# Fitting a Helical Minibinder to a Basic Protein Surface

A site rich in arginine and lysine posed a chemical problem: these side chains end in charges that are costly to remove from water, yet their stems are nonpolar. The target was a predicted nucleic-acid-binding protein implicated in transcription termination, from the Terrabacteria group, and the binder was an 89-residue helical miniprotein. All structures and binding outcomes described here were computed, and none was measured in an assay.

Target sequence: MKQTKPHLRTCLGCGLETEKRELVRIVRDPDGHVSVDPSGKRSGRGAYVCPKEACFESAIRKSRLGHALRAAVKEEDIERLRIEFEQVAGSDARFGSER

Starting binder sequence: PSFLIPYREDLVFYIKNKEFDYAFRVMDAAVLRMDMRKESGIGYSLEDLRILLVMIKELEKEESSFNKEQKNDLAVIKRIYNEKLKALQ

Folding the sequences together gives this model.
């Protein structure tokens, strides 16, 4: 029988559907600021990406991140987000412990 | 048969259960899959767009129950549908 899947999200980079805890959340808060959200609890519209540089770059290059967040992501924000993403993907215990 | 059929099945399930936020996540996933197929060269067809439009119409039937964010999401998806239709023609 079909049931809801409240914990699953889809990676914007590769389309993998998996547990949201396996993905990096990028959030656009109510003031319009876009940031990486390690806690998963910040207010705002979220988008999800595998903790891999290739998935982040694909999401940016194809404008998928802006579509998912309902706003264009400005070029100046992209570089800051890349740095934040790499920090979380490389240092968060959820992602780096099995390399 | 369209690769969107399973997405429509999920959509109908969530709409029936009044789980509209999940319904919109299904729509986003469907659109993402279309984009990925286009980028990879597999592509999508007018039949796929017909199914997407059916899914949009199913959401429209519930619009009176939507909050402001959900109404905006529906508008965005309709715009995406029109853009994709134009691109195929």
């Amino acid at each position: 029988m079909k049931q809801t899947k409240p914990h699953l999200r889809t990676c914007l980079g590769c389309g993998l559907e998996t547990e949201k805890r396996e993905l990096v959340r990028i959030v656009r808060d109510p003031d319009g600021h876009v940031s990486v959200d390690p806690s998963g609890k910040r207010s705002g519209r979220g988008a999800y990406v595998c903790p891999k540089e290739a998935c982040f770059e694909s999401a940016i290059r194809k404008s998928r991140l802006g579509h998912a967040l309902r706003a264009a992501v400005k070029e100046e924000d992209i570089e800051r987000l890349r740095i934040e993403f790499e920090q979380v993907a490389g240092s968060d215990a959820r992602f780096g412990s099995e390399r | 048969p369209s690769f969107l059929i399973p997405y429509r099945e999920d959509l109908v399930f969530y709409i029936k259960n009044k789980e509209f936020d999940y319904a919109f996540r299904v729509m986003d996933a469907a659109v993402l899959r279309m984009d990925m197929r286009k980028e990879s060269g597999i592509g999508y067809s007018l039949e796929d767009l017909r199914i997407l439009l059916v899914m949009i119409k199913e959401l429209e039937k519930e619009e009176s129950s939507f909050n402001k964010e959900q109404k905006n999401d529906l508008a965005v998806i309709k715009r995406i549908y029109n853009e994709k239709l134009k691109a195929l023609q």

In the starting model, binder helix 1 lay along the target's N-terminal loop, helix 2 crossed the region around target Leu12, and helix 4 faced target Arg45 and Arg70. Each mutant was compared with the parent sequence, meaning the best design up to that point.

## Helix 2 and the margins of the interface

Together, p.Arg25Met and p.Arg33Lys in helix 2 increased predicted affinity. Binder Arg25 had sat near the like charge of target Arg9, whereas methionine packed against that residue, plausibly relieving repulsion. Binder Lys33 gave up its predecessor's hydrogen bond to the target Gly15 backbone, while binder Tyr14 and Glu19 gained contact with target His7. Neither mutation was tested alone, and both entered the parent sequence.

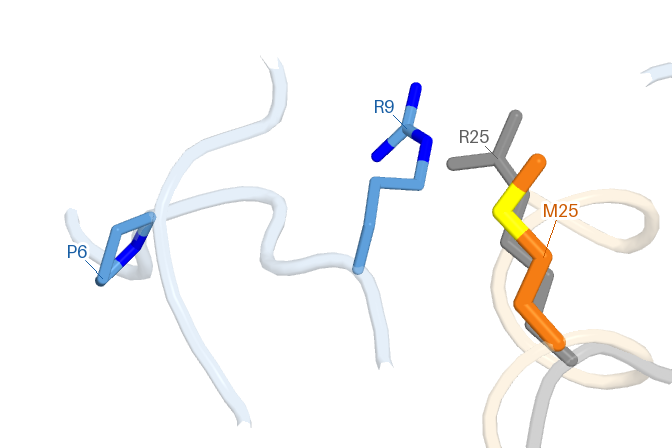
The p.Arg25Met mutation near target Pro6 and Arg9, with the old side chain gray, the new one orange and target residues blue. Here and below, any dashes link polar atoms that lie close in one sampled model; the text follows the consensus of the predictions, so the two can differ.

The loop mutation p.Glu19Arg was predicted to weaken binding. Binder Glu19 had hydrogen-bonded to target His7, but arginine found no lasting partner, and binder Tyr14 also left that histidine. These losses, with added positive charge near a basic target, probably explained the decline. Glutamate stayed.

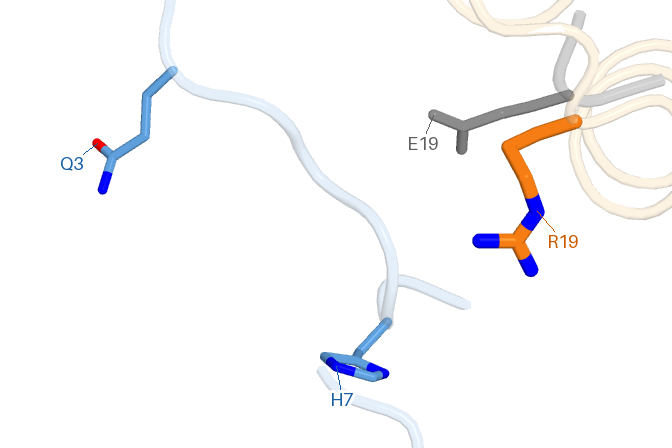
The p.Glu19Arg mutation with target Gln3 and His7.

With p.Glu9Tyr in helix 1 and p.Tyr22Asp in helix 2, predicted affinity rose. Binder position 9 made no stable target contact before or after. Position 22 exchanged its contacts with target His7 for a salt bridge to target Arg9, and binder Met25 now also rested on target Tyr48. Better charge pairing was a reasonable inference, although the two mutations were not separated. Both were carried forward.

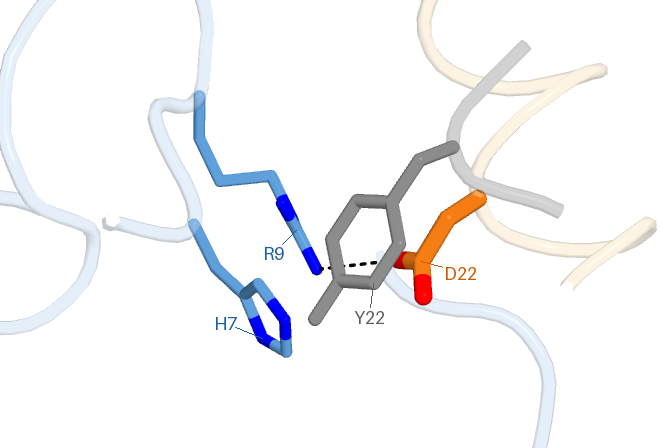
The p.Tyr22Asp mutation with target His7 and Arg9.

The helix 3 mutation p.Ile51Phe left predicted affinity essentially unchanged. Neither side chain engaged the target. Elsewhere, helix 1 gained packing on target Pro6 while binder Asp22 lost its salt bridge, with no evident net effect. The parent sequence was retained.

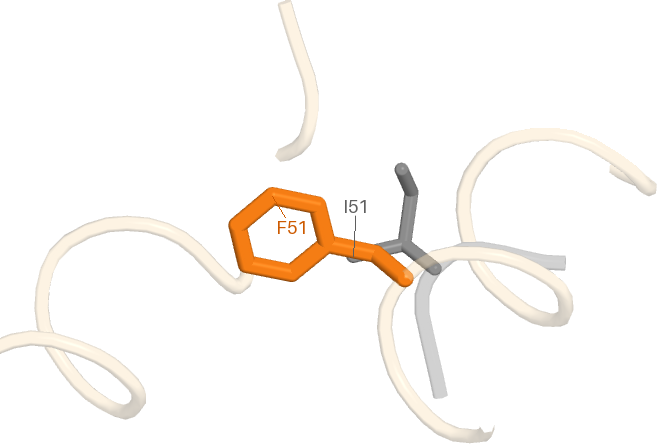
The p.Ile51Phe mutation, with no target residue near enough to be drawn.

## The central patch and its charged borders

After p.Met36Ser in helix 2, predicted affinity stayed about the same. Methionine had covered target Cys14, Gly15 and Arg64, none of which the small serine held. The binder shifted, and its Phe13 gained packing on target Thr4 and Pro6, perhaps compensating. The mutation was not adopted.

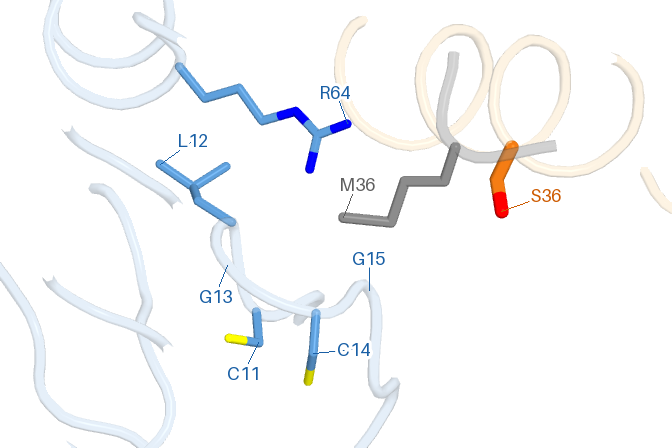
The p.Met36Ser mutation with target residues Cys11 through Gly15 and Arg64.

Combining p.Asp28Asn in helix 2 with p.Asp73Tyr in helix 4 made predicted affinity fall sharply. Both binder aspartates had formed salt bridges with target Arg70, and Asp73 had also paired with target Arg45. The mutant could not be placed reliably, so its contacts were unknown. Removing negative charge opposite these arginines was a likely cause, though tyrosine's bulk may have contributed. Both aspartates stayed.

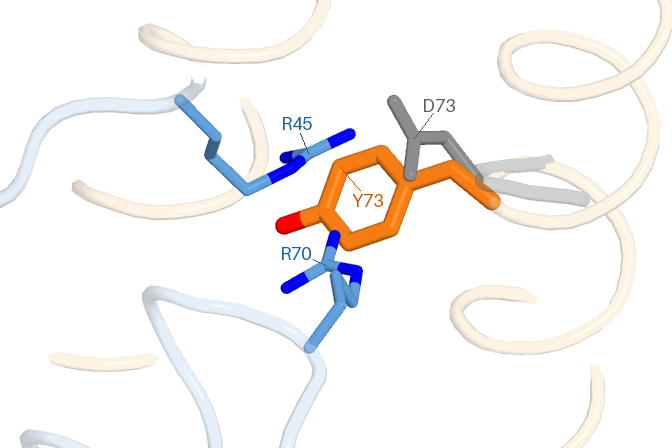
The p.Asp73Tyr mutation, laid onto the parent's pose, with target Arg45 and Arg70.

The mutant carrying p.Asp10Lys in helix 1 and p.Leu32Tyr in helix 2 showed a large decrease in predicted affinity. In the parent sequence, Asp10 had paired with target Lys5, and Leu32 had nestled against target Thr10, Leu12 and Arg64. No dependable binding geometry emerged for the mutant. A large, polar-tipped ring may have fitted the leucine site poorly, but this pair could not separate that effect from the charge reversal. Neither mutation was kept.

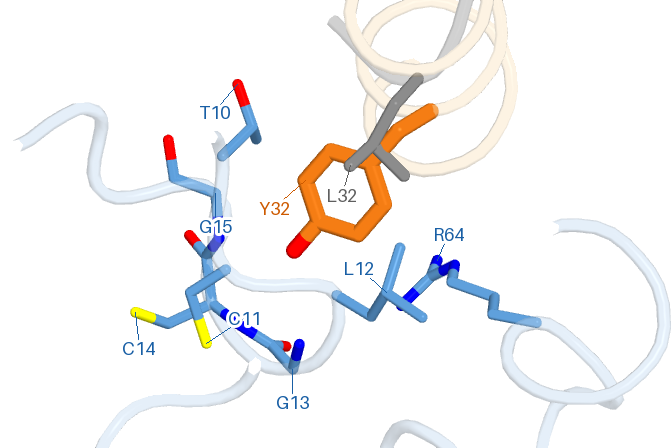
The p.Leu32Tyr mutation with target residues Thr10 through Gly15 and Arg64.

The pair p.Tyr7Phe in helix 1 and p.Asp73Ser in helix 4 was predicted to weaken binding greatly. Binder Phe7 still touched target Glu17 but lacked the hydroxyl to hydrogen-bond with it. Binder Ser73 offered a hydrogen bond to target Arg70 in place of salt bridges to Arg45 and Arg70. This again suggested a need for charge at position 73, though again with another mutation present. The pair was discarded.

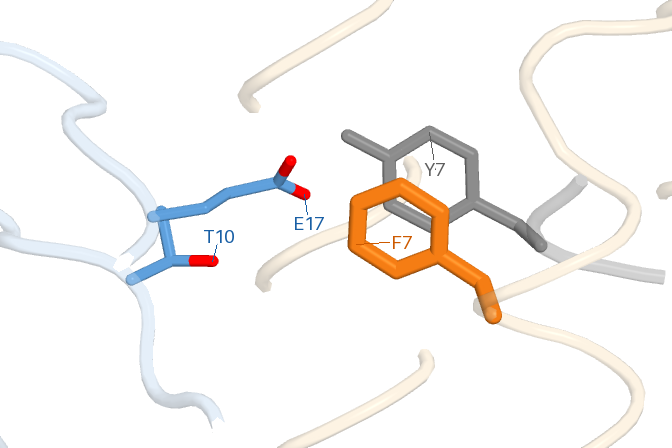
The p.Tyr7Phe mutation with target Thr10 and Glu17.

## Helix 1 and the helices facing the arginines

The mutation p.Asp10Glu decreased predicted affinity. The longer side chain left target Lys5, lay against target Pro6 and formed a salt bridge with target Arg9, while binder Tyr7 lost its packing on target Glu17. Because charge was conserved, altered geometry seemed the likelier cause. Aspartate was retained.

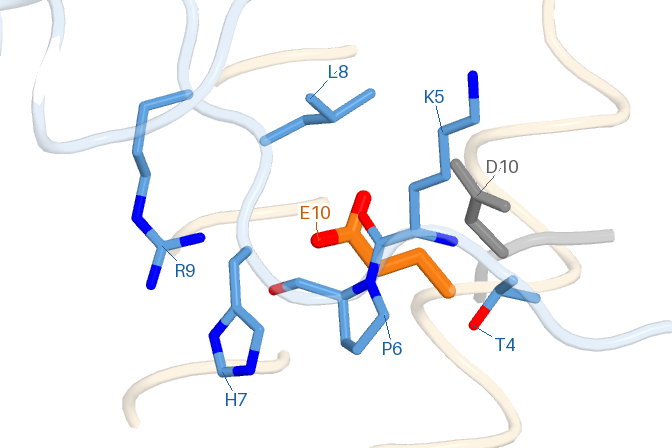
The p.Asp10Glu mutation with target residues Thr4 through Arg9.

With p.Ile77Leu in helix 4, predicted affinity fell. Neither isomer made a persistent target contact. Helix 1 made new contacts with target Met1 and Pro6 and lost its salt bridge to target Lys5, but these changes did not clearly explain the result. Isoleucine stayed.

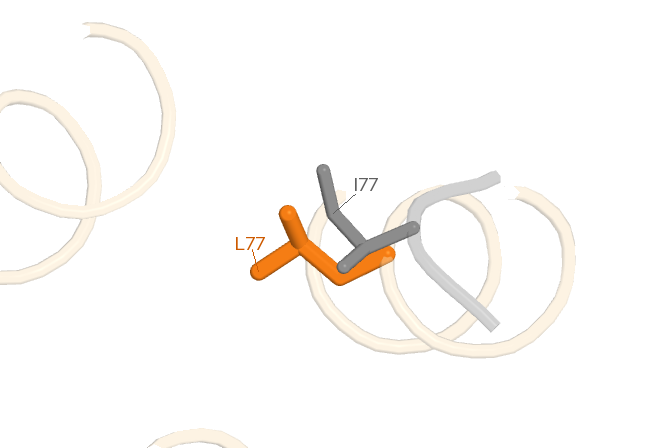
The p.Ile77Leu mutation, with no target residue within drawing distance.

Introducing p.Tyr14His in helix 1 and p.Asp28Trp in helix 2 caused a steep fall in predicted affinity. Binder Tyr14 had only grazed target Lys5, Pro6 and His7, whereas binder Asp28 had paired with target Arg70. The mutant's placement was too uncertain to interpret. Replacing that small anion with a bulky ring seemed the more probable cause, and the parent sequence stood.

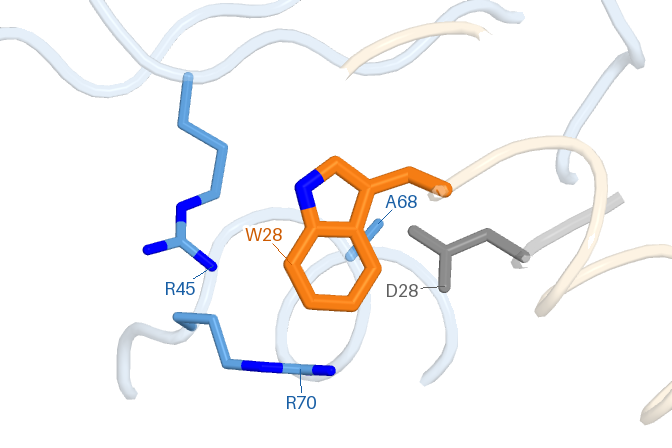
The p.Asp28Trp mutation with target Arg45, Ala68 and Arg70.

The helix 1 mutations p.Asp10Lys and p.Tyr14Lys produced no appreciable change in predicted affinity. Binder position 10 switched its salt bridge from target Lys5 to target Glu17, which binder Tyr7 ceased to contact, and binder Lys14 had no regular partner. Although not adopted, this mutant showed that Lys10 could be tolerated, casting more suspicion on p.Leu32Tyr in the earlier pair.

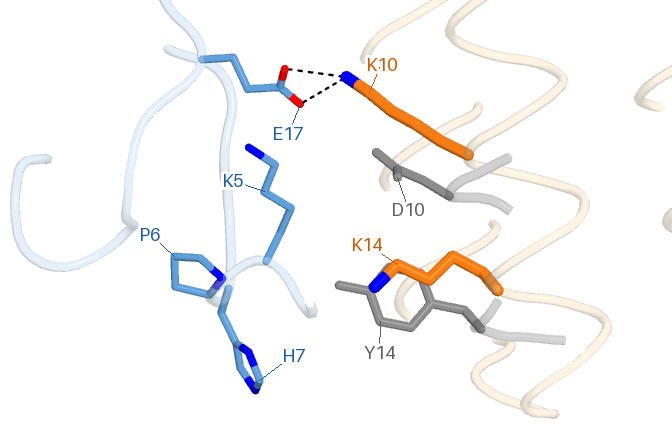
The p.Asp10Lys and p.Tyr14Lys mutations with target Lys5, Pro6, His7 and Glu17.

With p.Asp10Ala, predicted affinity held roughly level. Alanine lost the salt bridge and packing with target Lys5, and binder Phe13 also released that lysine. The ion pair therefore appeared to contribute little, as is common where water competes for the charges. The parent sequence was unchanged.

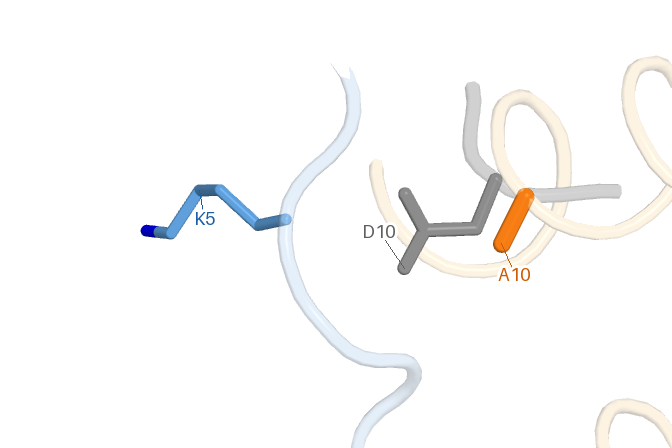
The p.Asp10Ala mutation with target Lys5.

In helix 2, p.Met25Asp and p.Leu32Ile together were predicted to weaken binding severely. Binder Asp25 kept methionine's contacts with target Arg9 and Tyr48, added hydrogen bonds to target Tyr48 and the Gly46 backbone, and formed a salt bridge with the target's own Arg25. Binder Ile32 retained target Thr10 and Leu12 but lost Arg64, and the binder moved on the surface. The cost of desolvating aspartate, or a poor fit of β-branched isoleucine, may have outweighed the new bonds. Both mutations were dropped.

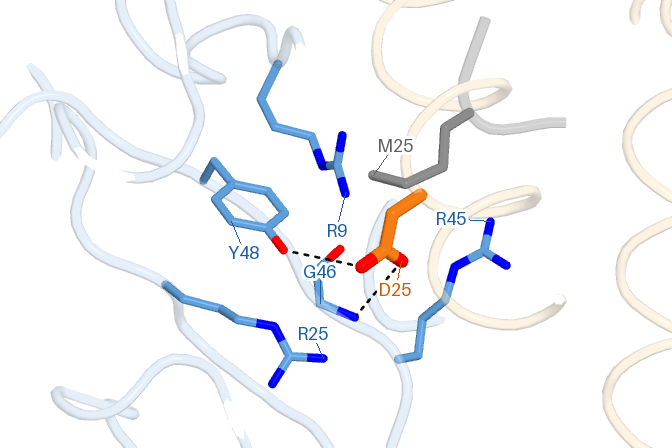
The p.Met25Asp mutation with target Arg9, Arg25, Arg45, Gly46 and Tyr48.

## The target's N-terminal loop

The helix 1 mutation p.Phe13Trp was predicted to strengthen binding. Phenylalanine had rested on target Lys5 alone, whereas the larger indole spanned target Gln3, Thr4, Lys5 and Pro6. Binder Asp10 and Tyr14 also settled against target Pro6, and Tyr14 hydrogen-bonded to target Arg9. Broader packing apparently outweighed the loss of the salt bridges from binder Asp10 to target Lys5 and from binder Asp22 to target Arg9. Tryptophan joined the parent sequence.

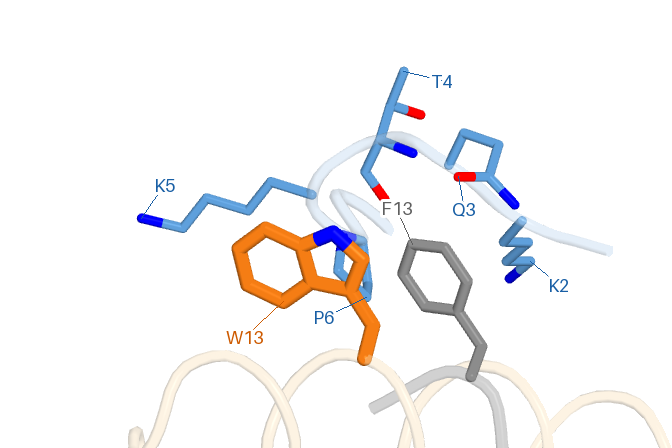
The p.Phe13Trp mutation with target residues Lys2 through Pro6.

With p.Asp10Met in helix 1 and p.Asn72Glu in helix 4, predicted affinity decreased. Methionine preserved packing on target Pro6 but lost the salt bridge that binder Asp10 now made with target Lys2. Binder position 72 had no consistent contact in either form, and a new pairing of binder Lys33 with target Glu17 did not offset the decline. Since alanine had been tolerated at position 10 in the previous parent sequence, lost charge was an uncertain explanation. Neither mutation was kept.

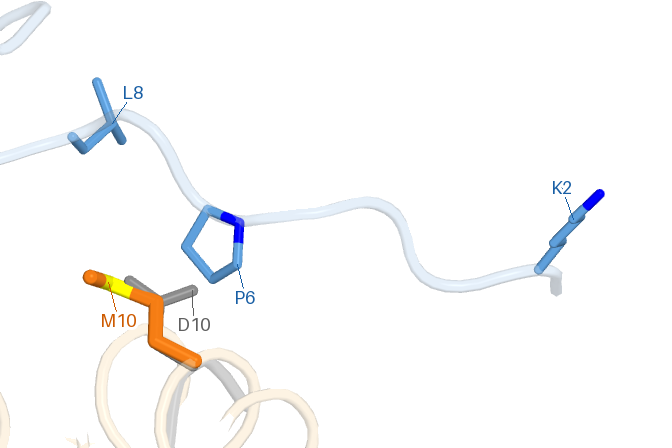
The p.Asp10Met mutation with target Lys2, Pro6 and Leu8.

## The assembled interface

The best design carried p.Glu9Tyr, p.Phe13Trp, p.Tyr22Asp, p.Arg25Met and p.Arg33Lys. Its predicted affinity was far higher than that of the starting binder, and its interface was modelled with confidence.

Final binder sequence: PSFLIPYRYDLVWYIKNKEFDDAFMVMDAAVLKMDMRKESGIGYSLEDLRILLVMIKELEKEESSFNKEQKNDLAVIKRIYNEKLKALQ

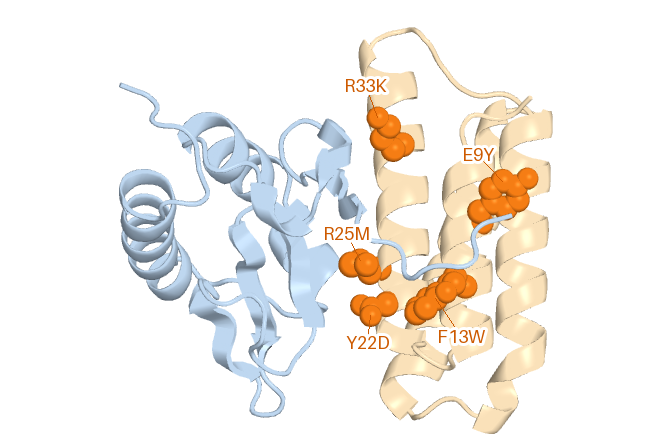
The whole final complex, with the target pale blue, the binder pale orange and side chains that differ from the start as orange spheres.

The predictions favored acidic side chains opposite the target's arginines, particularly binder Asp28 at target Arg70 and binder Asp73 at target Arg45 and Arg70. Binder Asp21, Glu39 and Glu69 added salt bridges but were never varied. For packing, the predictions favored a broad aromatic Trp13 along the target's N-terminal loop, an uncharged Met25 against target Arg9 and Tyr48, and Leu32 against target Leu12 and Arg64. Of these preferences, only tryptophan's was isolated by a single mutation.

Binder position 36 tolerated serine, and position 10 tolerated alanine but not glutamate. The models argued against arginine at binder position 19, leucine at position 77 and, above all, replacing Asp28, Leu32 or Asp73: every double mutant that altered one of them had far lower predicted affinity, even when it gained new polar contacts.